A nanobody against EutQ

An aspartate in a surface loop of the ethanolamine utilization protein EutQ marks this site, with a tryptophan and other hydrophobic residues close by. All structures and binding outcomes below were computed, and none was measured.

Target sequence: MTGVTVTKPSYSAAEDRDFGPAKIEHRTAGTALSKLGTYFMVFQEDFYSDPWQLQYEESIFVIKGQLRIREGDKVTVGDPGDLVVLPKGVIVEYGGDIGTEVVLSITPVNWRDEI

Starting nanobody: QVQLQESGGGLVQAGGSLRLSCTVSGRSLGPYIDGWFRQAAGKGREFVAAMESPFGGTYHTDSVKGRFTISKDSAKNTMYLQMNSLKPEDTAVYYCAHKDGDALDFEPGEFANWGQGTQVTVSS

Computed backbone of the complex, before any changes:
């Protein structure tokens, strides 16, 4: 019931988009973690997301490709091996080259339940 | 407040194409879902397609996959529904709609803001 566990990539049909600029999977969903959420994301198009104001603290490790985080006119670049850190409250657009893969962690993972 | 206005409806022959537009204003900064619904005469509103923010994922009901494509132009605050290979059963009033949040539940009751609708009629 408790202890060290392993989660595997699934990208289940119930969670997959028909078309989307990015695939994202909550890789710690259903685990015993209550505060930390870890997601894997693959960029399928060369795009920037809509502006998003973070409701959590976030770190993003770049596995491959190039991550680009845009704040207005400023762009912060993450190359493979880099860790990009995003404080709660920043307004950003997420971008990356096609094929870019990242792992990102947020806290708190239940931010949607917070008032 | 979120306001939505559809355009682009009309009469088209079966096999034809039509592009609907929905201009959206007043969105907050946060996750949201914009979508297209349709209502045939004597029936309830049914989900057609949706697009989520901020990552732009799209969703289409099975009967329109491969024929309809949702897209957007963020600079114009406009969402589109490209409808190809139209069939008489696609005849309906088409609505665009908006909800705050990122829950992937596309029941019409989950959407708080609606346009006035645009008629699409597909003749045989």
């Amino acid at each position: 019931m408790t202890g060290v566990t392993v989660t595997k990539p699934s990208y289940s049909a119930a969670e997959d988009r028909d078309f989307g600029p990015a695939k994202i999977e909550h890789r710690t969903a259903g685990t015993a973690l209550s505060k930390l959420g870890t997601y894997f994301m693959v960029f399928q198009e060369d795009f920037y997301s809509d502006p998003w104001q973070l409701q959590y603290e976030e770190s993003i490790f770049v596995i491959k490709g190039q991550l680009r985080i845009r704040e207005g006119d400023k762009v912060t670049v993450g190359d493979p091996g880099d860790l990009v850190v995003l404080p709660k409250g920043v307004i950003v657009e997420y971008g990356g080259d096609i094929g870019t893969e990242v792992v990102l962690s947020i806290t708190p993972v239940n931010w949607r339940d917070e008032i | 407040q979120v306001q939505l206005q559809e355009s682009g409806g009309g009469l088209v022959q079966a096999g034809g194409s039509l592009r609907l537009s929905c201009t959206v204003s007043g969105r907050s900064l946060g996750p949201y879902i914009d979508g297209w619904f349709r209502q045939a005469a004597g029936k309830g509103r049914e989900f057609v397609a949706a697009m989520e923010s901020p990552f732009g994922g799209t969703y289409h009901t099975d009967s329109v996959k491969g024929r309809f494509t949702i897209s957007k132009d963020s600079a114009k605050n406009t969402m589109y529904l490209q409808m190809n290979s139209l069939k008489p059963e696609d005849t309906a009033v088409y609505y665009c709609a908006h909800k705050d949040g990122d829950a992937l539940d596309f029941e019409p009751g989950e959407f708080a803001n609606w346009g006035q609708g645009t008629q699409v009629t597909v003749s045989s």

Numbering ran sequentially along each chain, without an antibody scheme. The starting binder met target Asp50 with Ser53, Pro54 and Lys72, and ran its CDR2 backbone alongside target Asp18 and Phe19. Each mutant was made from the running best and compared with it.

Mutant 1. Thr58Ala ranked about level with the start, which stayed the running best. The CDR2 threonine's side-chain hydrogen bond to target Phe19 was lost, but alanine kept the backbone bonds to Asp18 and Phe19. Binder Ala58, His60 and Thr69 now touched Phe19, so the hydroxyl appeared replaceable.

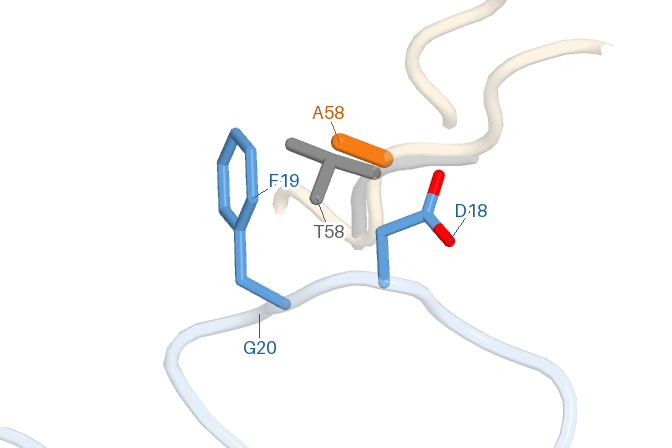
Thr58Ala beside target Asp18, Phe19 and Gly20, with the old side chain gray, the new one orange and target residues blue. Here and below, any dashes link polar atoms that lie close in one sampled model; the text counts only contacts that most of the models share.

Mutant 2. Ser53Leu was predicted to diminish binding. This CDR2 serine had hydrogen-bonded to target Asp50, and the mutant could not be placed reliably. Leucine was probably too bulky and nonpolar to sit against the carboxylate.

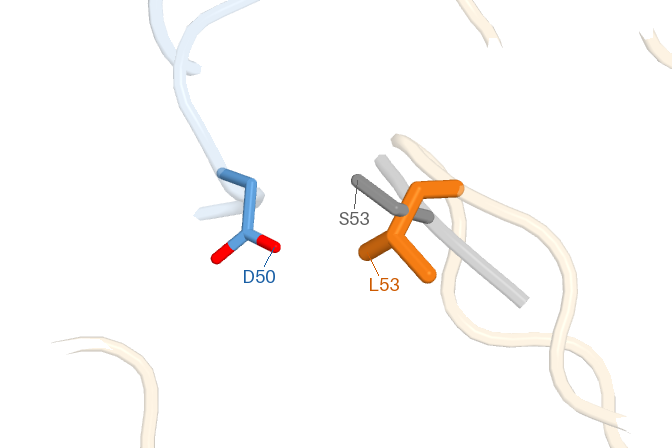
Ser53Leu beside target Asp50.

Mutant 3. Pro54Val ranked lower. The CDR2 proline had rested against target Asp50 and Trp52 and shared a backbone hydrogen bond with Asp50. Valine left the binding geometry uncertain, perhaps because the rigid ring had held the loop in shape.

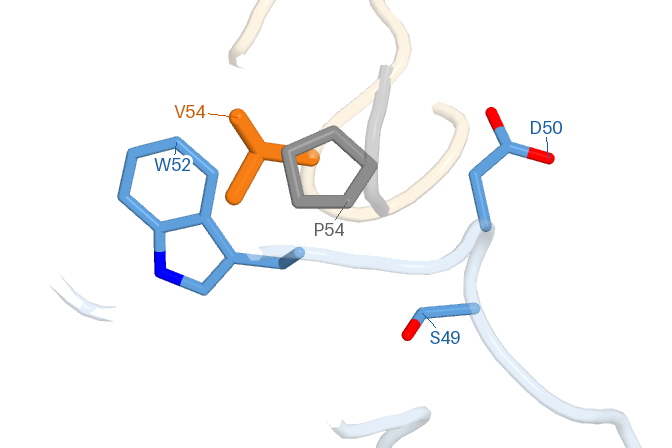
Pro54Val, overlaid on the earlier pose, with target Ser49, Asp50 and Trp52.

Mutant 4. Pro31Asn came out behind in the prediction. In CDR1, proline had lain against target Trp52, a natural pairing of a nonpolar ring with an aromatic one. The polar, more flexible asparagine presumably suited that surface less well, and no dependable complex emerged.

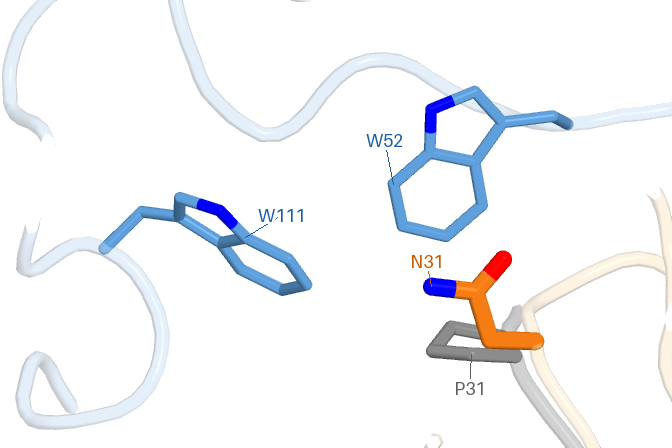
Pro31Asn, overlaid on the earlier pose, with target Trp52 and Trp111.

Mutant 5. With Phe55Ala, the modelled interface deteriorated. The CDR2 phenyl ring had nestled among target Met41, Ser49 and Tyr94. The mutant's placement was uncertain, but a methyl group would be expected to leave most of this largely hydrophobic space empty.

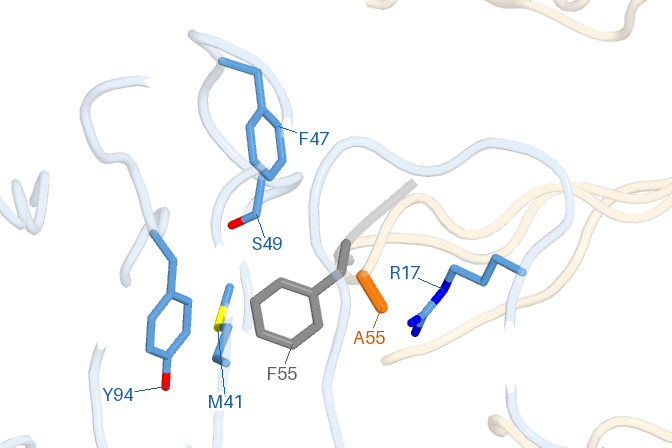
Phe55Ala, overlaid on the earlier pose, with target Arg17, Met41, Phe47, Ser49 and Tyr94.

Mutant 6. Tyr32Leu ranked lower. The CDR1 tyrosine had only grazed target Asp50, yet leucine gave no trustworthy binding mode. So light a contact did not explain the result, although leucine has no polar group to offer an aspartate.

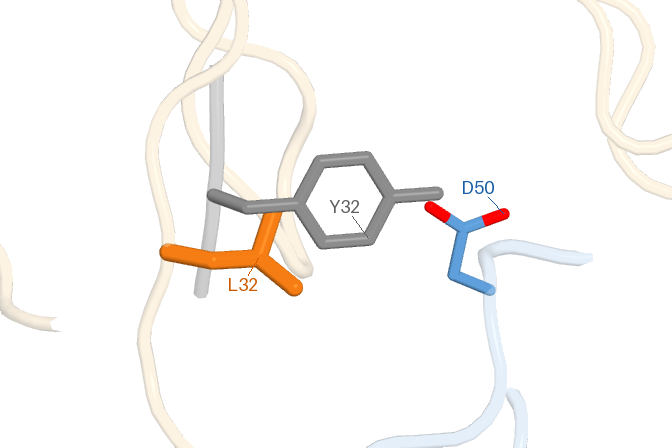
Tyr32Leu beside target Asp50.

Mutant 7. Asp102Trp was predicted to diminish binding. The CDR3 aspartate had formed a salt bridge with Arg112 in a target helix. Tryptophan removed the charge and added bulk, either of which might explain why the complex was no longer modelled with confidence.

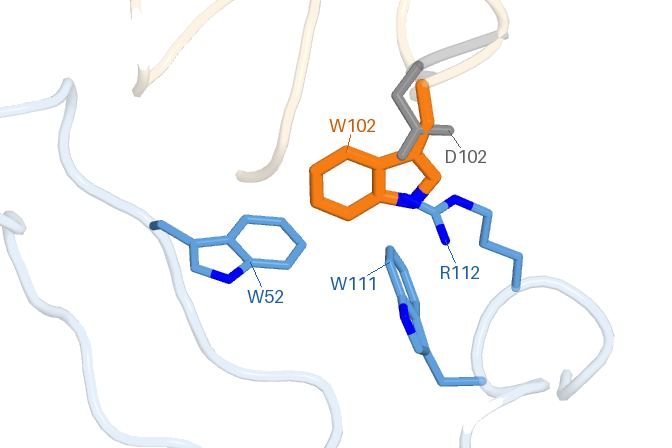
Asp102Trp, overlaid on the earlier pose, with target Trp52, Trp111 and Arg112.

Mutant 8. Thr58Arg/Ala112Gly came out ahead in the prediction and became the running best. Binder Arg58 kept the backbone bond to target Asp18, lost the bonds to Phe19, lay along Asp18 and Gly20, and formed a salt bridge with Glu45. Binder position 112, in CDR3, had no persistent target contact before or after. A positive charge plausibly suited this acidic surface, but neither mutation was tested alone.

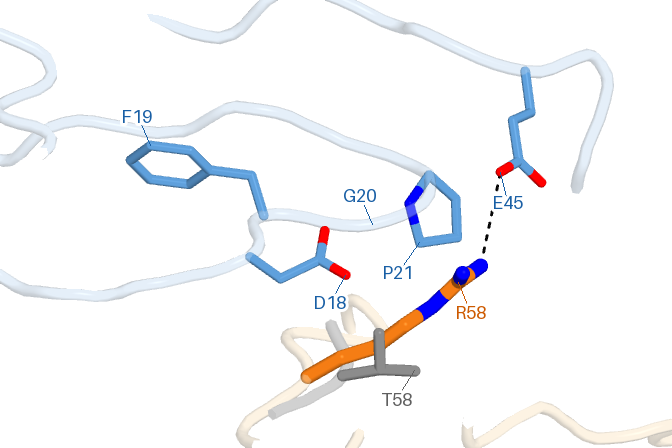
Thr58Arg with target Asp18, Phe19, Gly20, Pro21 and Glu45.

Mutant 9. Pro54Asn/Arg58Lys ranked far lower. It replaced both the proline against target Asp50 and Trp52 and the arginine that reached Glu45, and its orientation on the target was unresolved. Lysine preserved the charge, and Pro54Val had already fared poorly, so the proline was a reasonable suspect, though the effects could not be separated.

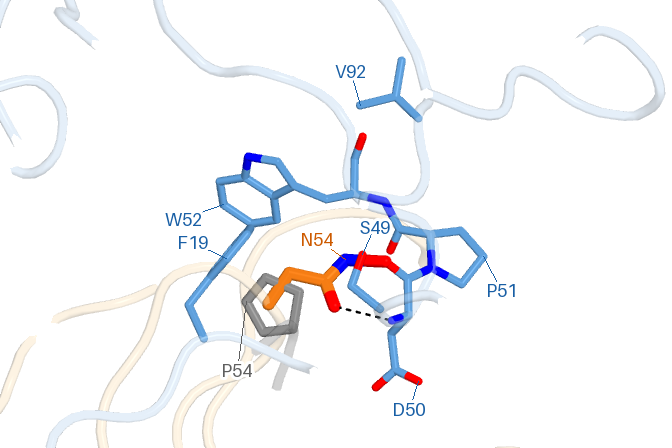
Pro54Asn with target Phe19, Ser49, Asp50, Pro51, Trp52 and Val92.

Mutant 10. Gly56Arg was predicted to boost binding and was carried forward. The CDR2 glycine had merely brushed target Phe19, Gly20 and Pro21, whereas arginine leaned on Pro21 and formed a salt bridge with Asp50. Its length and charge apparently outweighed the loss of contacts present in the previous running best: a hydrogen bond from binder Tyr32 to Asp50, and binder Arg58 against Gly20.

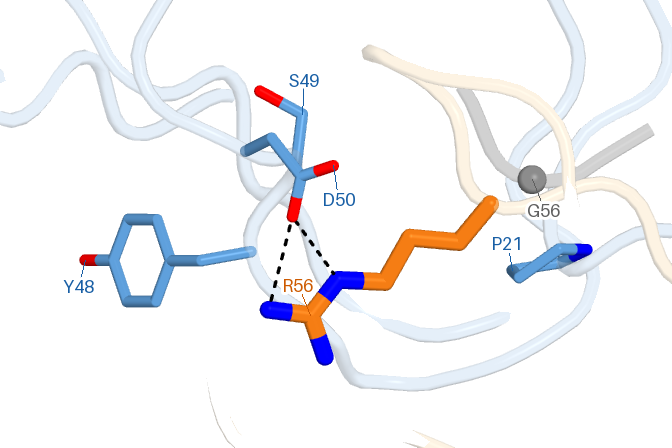
Gly56Arg with target Pro21, Tyr48, Ser49 and Asp50.

Mutant 11. With Gly57Ala, the modelled interface improved greatly, giving a new running best. This CDR2 glycine had hardly reached target Gly20 and Pro21, while alanine fitted against Arg17 and Phe19. Binder Leu29 gained side-chain contact and a backbone hydrogen bond with target Gln53, and binder Tyr32 regained its bond to Asp50. Binder Ser53 and Ser74 lost their bonds to Asp50, and Arg58 gave up target Glu45, now pairing with Asp18. The methyl group may have filled a gap and stiffened the loop, reseating the binder.

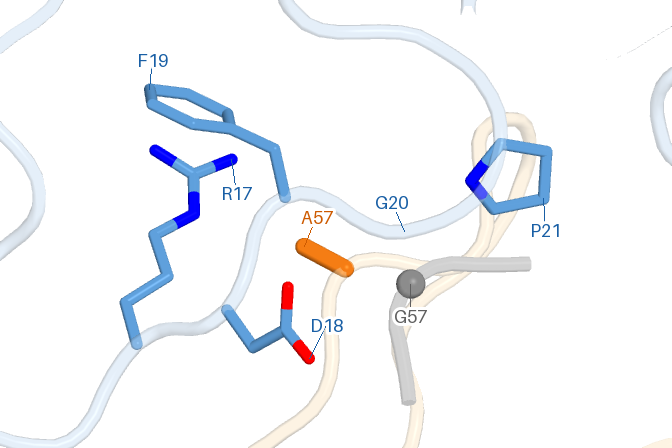
Gly57Ala with target Arg17, Asp18, Phe19, Gly20 and Pro21.

Mutant 12. Gly30Lys/Arg58Val came out far behind in the prediction, without a reliable placement. Lysine added bulk in CDR1 where glycine had skimmed target Trp52, and valine removed the charge that paired with target Asp18. Either could have been responsible, although uncharged residues had served at position 58 in the earliest designs.

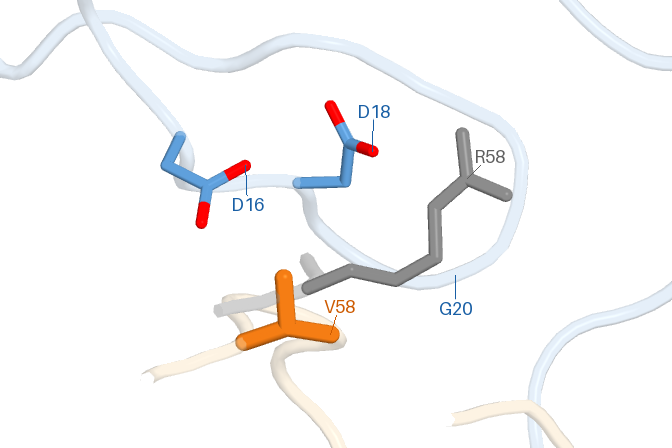
Arg58Val with target Asp16, Asp18 and Gly20.

Mutant 13. Tyr32Phe was predicted to diminish binding sharply. The ring still touched target Asp50, but the hydrogen bond disappeared with the hydroxyl. Together with Tyr32Leu, this suggested that a purely nonpolar residue was a poor neighbor for that carboxylate.

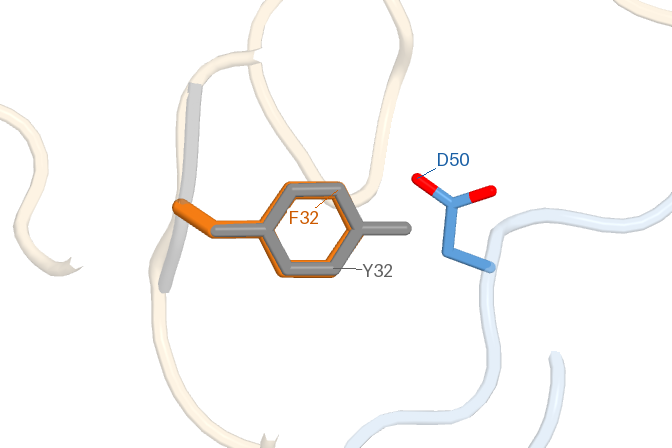
Tyr32Phe beside target Asp50.

Mutant 14. Arg56Ile ranked far lower. Isoleucine kept contact with target Pro21 and added Phe47, but lost the salt bridge to Asp50 and a hydrogen bond to the Tyr48 backbone. Binder Leu29 also left target Gln53, and binder Phe55 left Ala22. Hydrophobic contact and a restored bond from binder Ser53 to Asp50 apparently could not replace arginine's polar interactions.

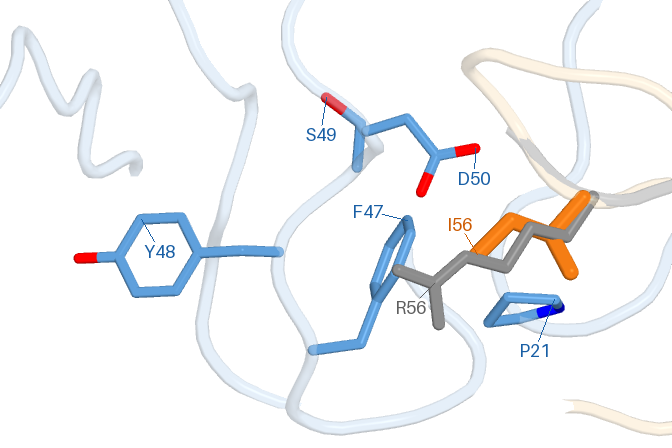
Arg56Ile with target Pro21, Phe47, Tyr48, Ser49 and Asp50.

Mutant 15. With Leu29Asp, the modelled interface deteriorated markedly. The CDR1 leucine had covered target Pro51, Gln53 and Ile91 and made a backbone bond with Gln53. Aspartate only skirted them, probably because a short, charged side chain suited this mostly nonpolar patch poorly. Renewed bonds from binder Ser53 and Ser74 to target Asp50 did not compensate.

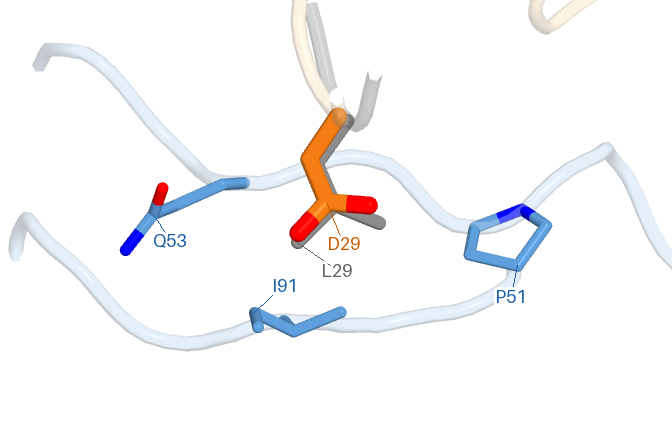
Leu29Asp with target Pro51, Gln53 and Ile91.

Mutant 16. Phe55Ile came out far behind in the prediction. The ring had by now contacted target Ala22 and Ile24 as well as Met41, Ser49 and Tyr94, and isoleucine yielded no convincing complex. With alanine also disfavored, the pocket seemed to need a large, flat side chain beyond simple hydrophobicity.

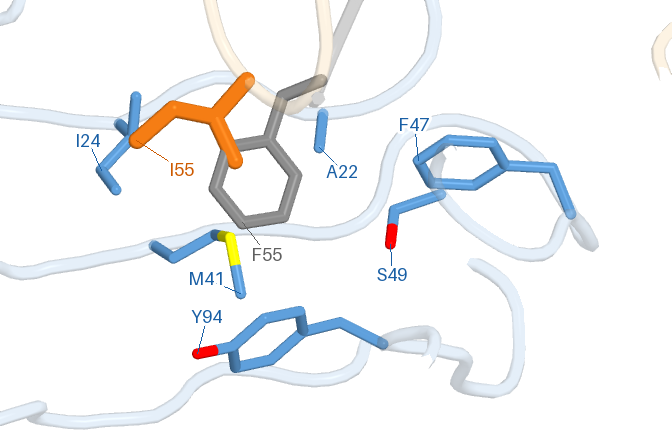
Phe55Ile, overlaid on the earlier pose, with target Ala22, Ile24, Met41, Phe47, Ser49 and Tyr94.

The best design overall was mutant 11, carrying Gly56Arg/Gly57Ala/Thr58Arg/Ala112Gly. It ranked far higher than the start, with a confidently modelled interface.

Final nanobody: QVQLQESGGGLVQAGGSLRLSCTVSGRSLGPYIDGWFRQAAGKGREFVAAMESPFRARYHTDSVKGRFTISKDSAKNTMYLQMNSLKPEDTAVYYCAHKDGDALDFEPGEFGNWGQGTQVTVSS

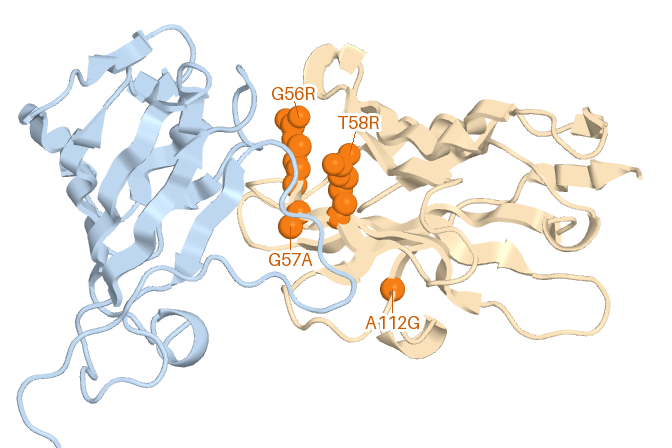
The whole final complex, with the target pale blue, the binder pale orange and side chains that differ from the start as orange spheres.

The predictions favored a binder centered on CDR2 that surrounded target Asp50 with complementary partners: the charge of Arg56, the hydroxyl of Tyr32, the backbone of Pro54 and a small Ser53. They favored an aromatic Phe55 in the pocket by target Met41 and Tyr94, a compact Ala57 against target Arg17 and Phe19, a hydrophobic Leu29 by target Ile91, and prolines at 31 and 54 against target Trp52.

At the edges, binder Asp102 was preferred opposite target Arg112. Binder Arg58 paired with target Asp18, though its own benefit was never isolated, and the salt bridges from binder Glu52 to Arg17 and Lys72 to Asp50 persisted untested. The changes to avoid, by these predictions, were nonpolar replacements around Asp50, a negative charge at binder position 29, a smaller side chain at 55, and loss of either proline.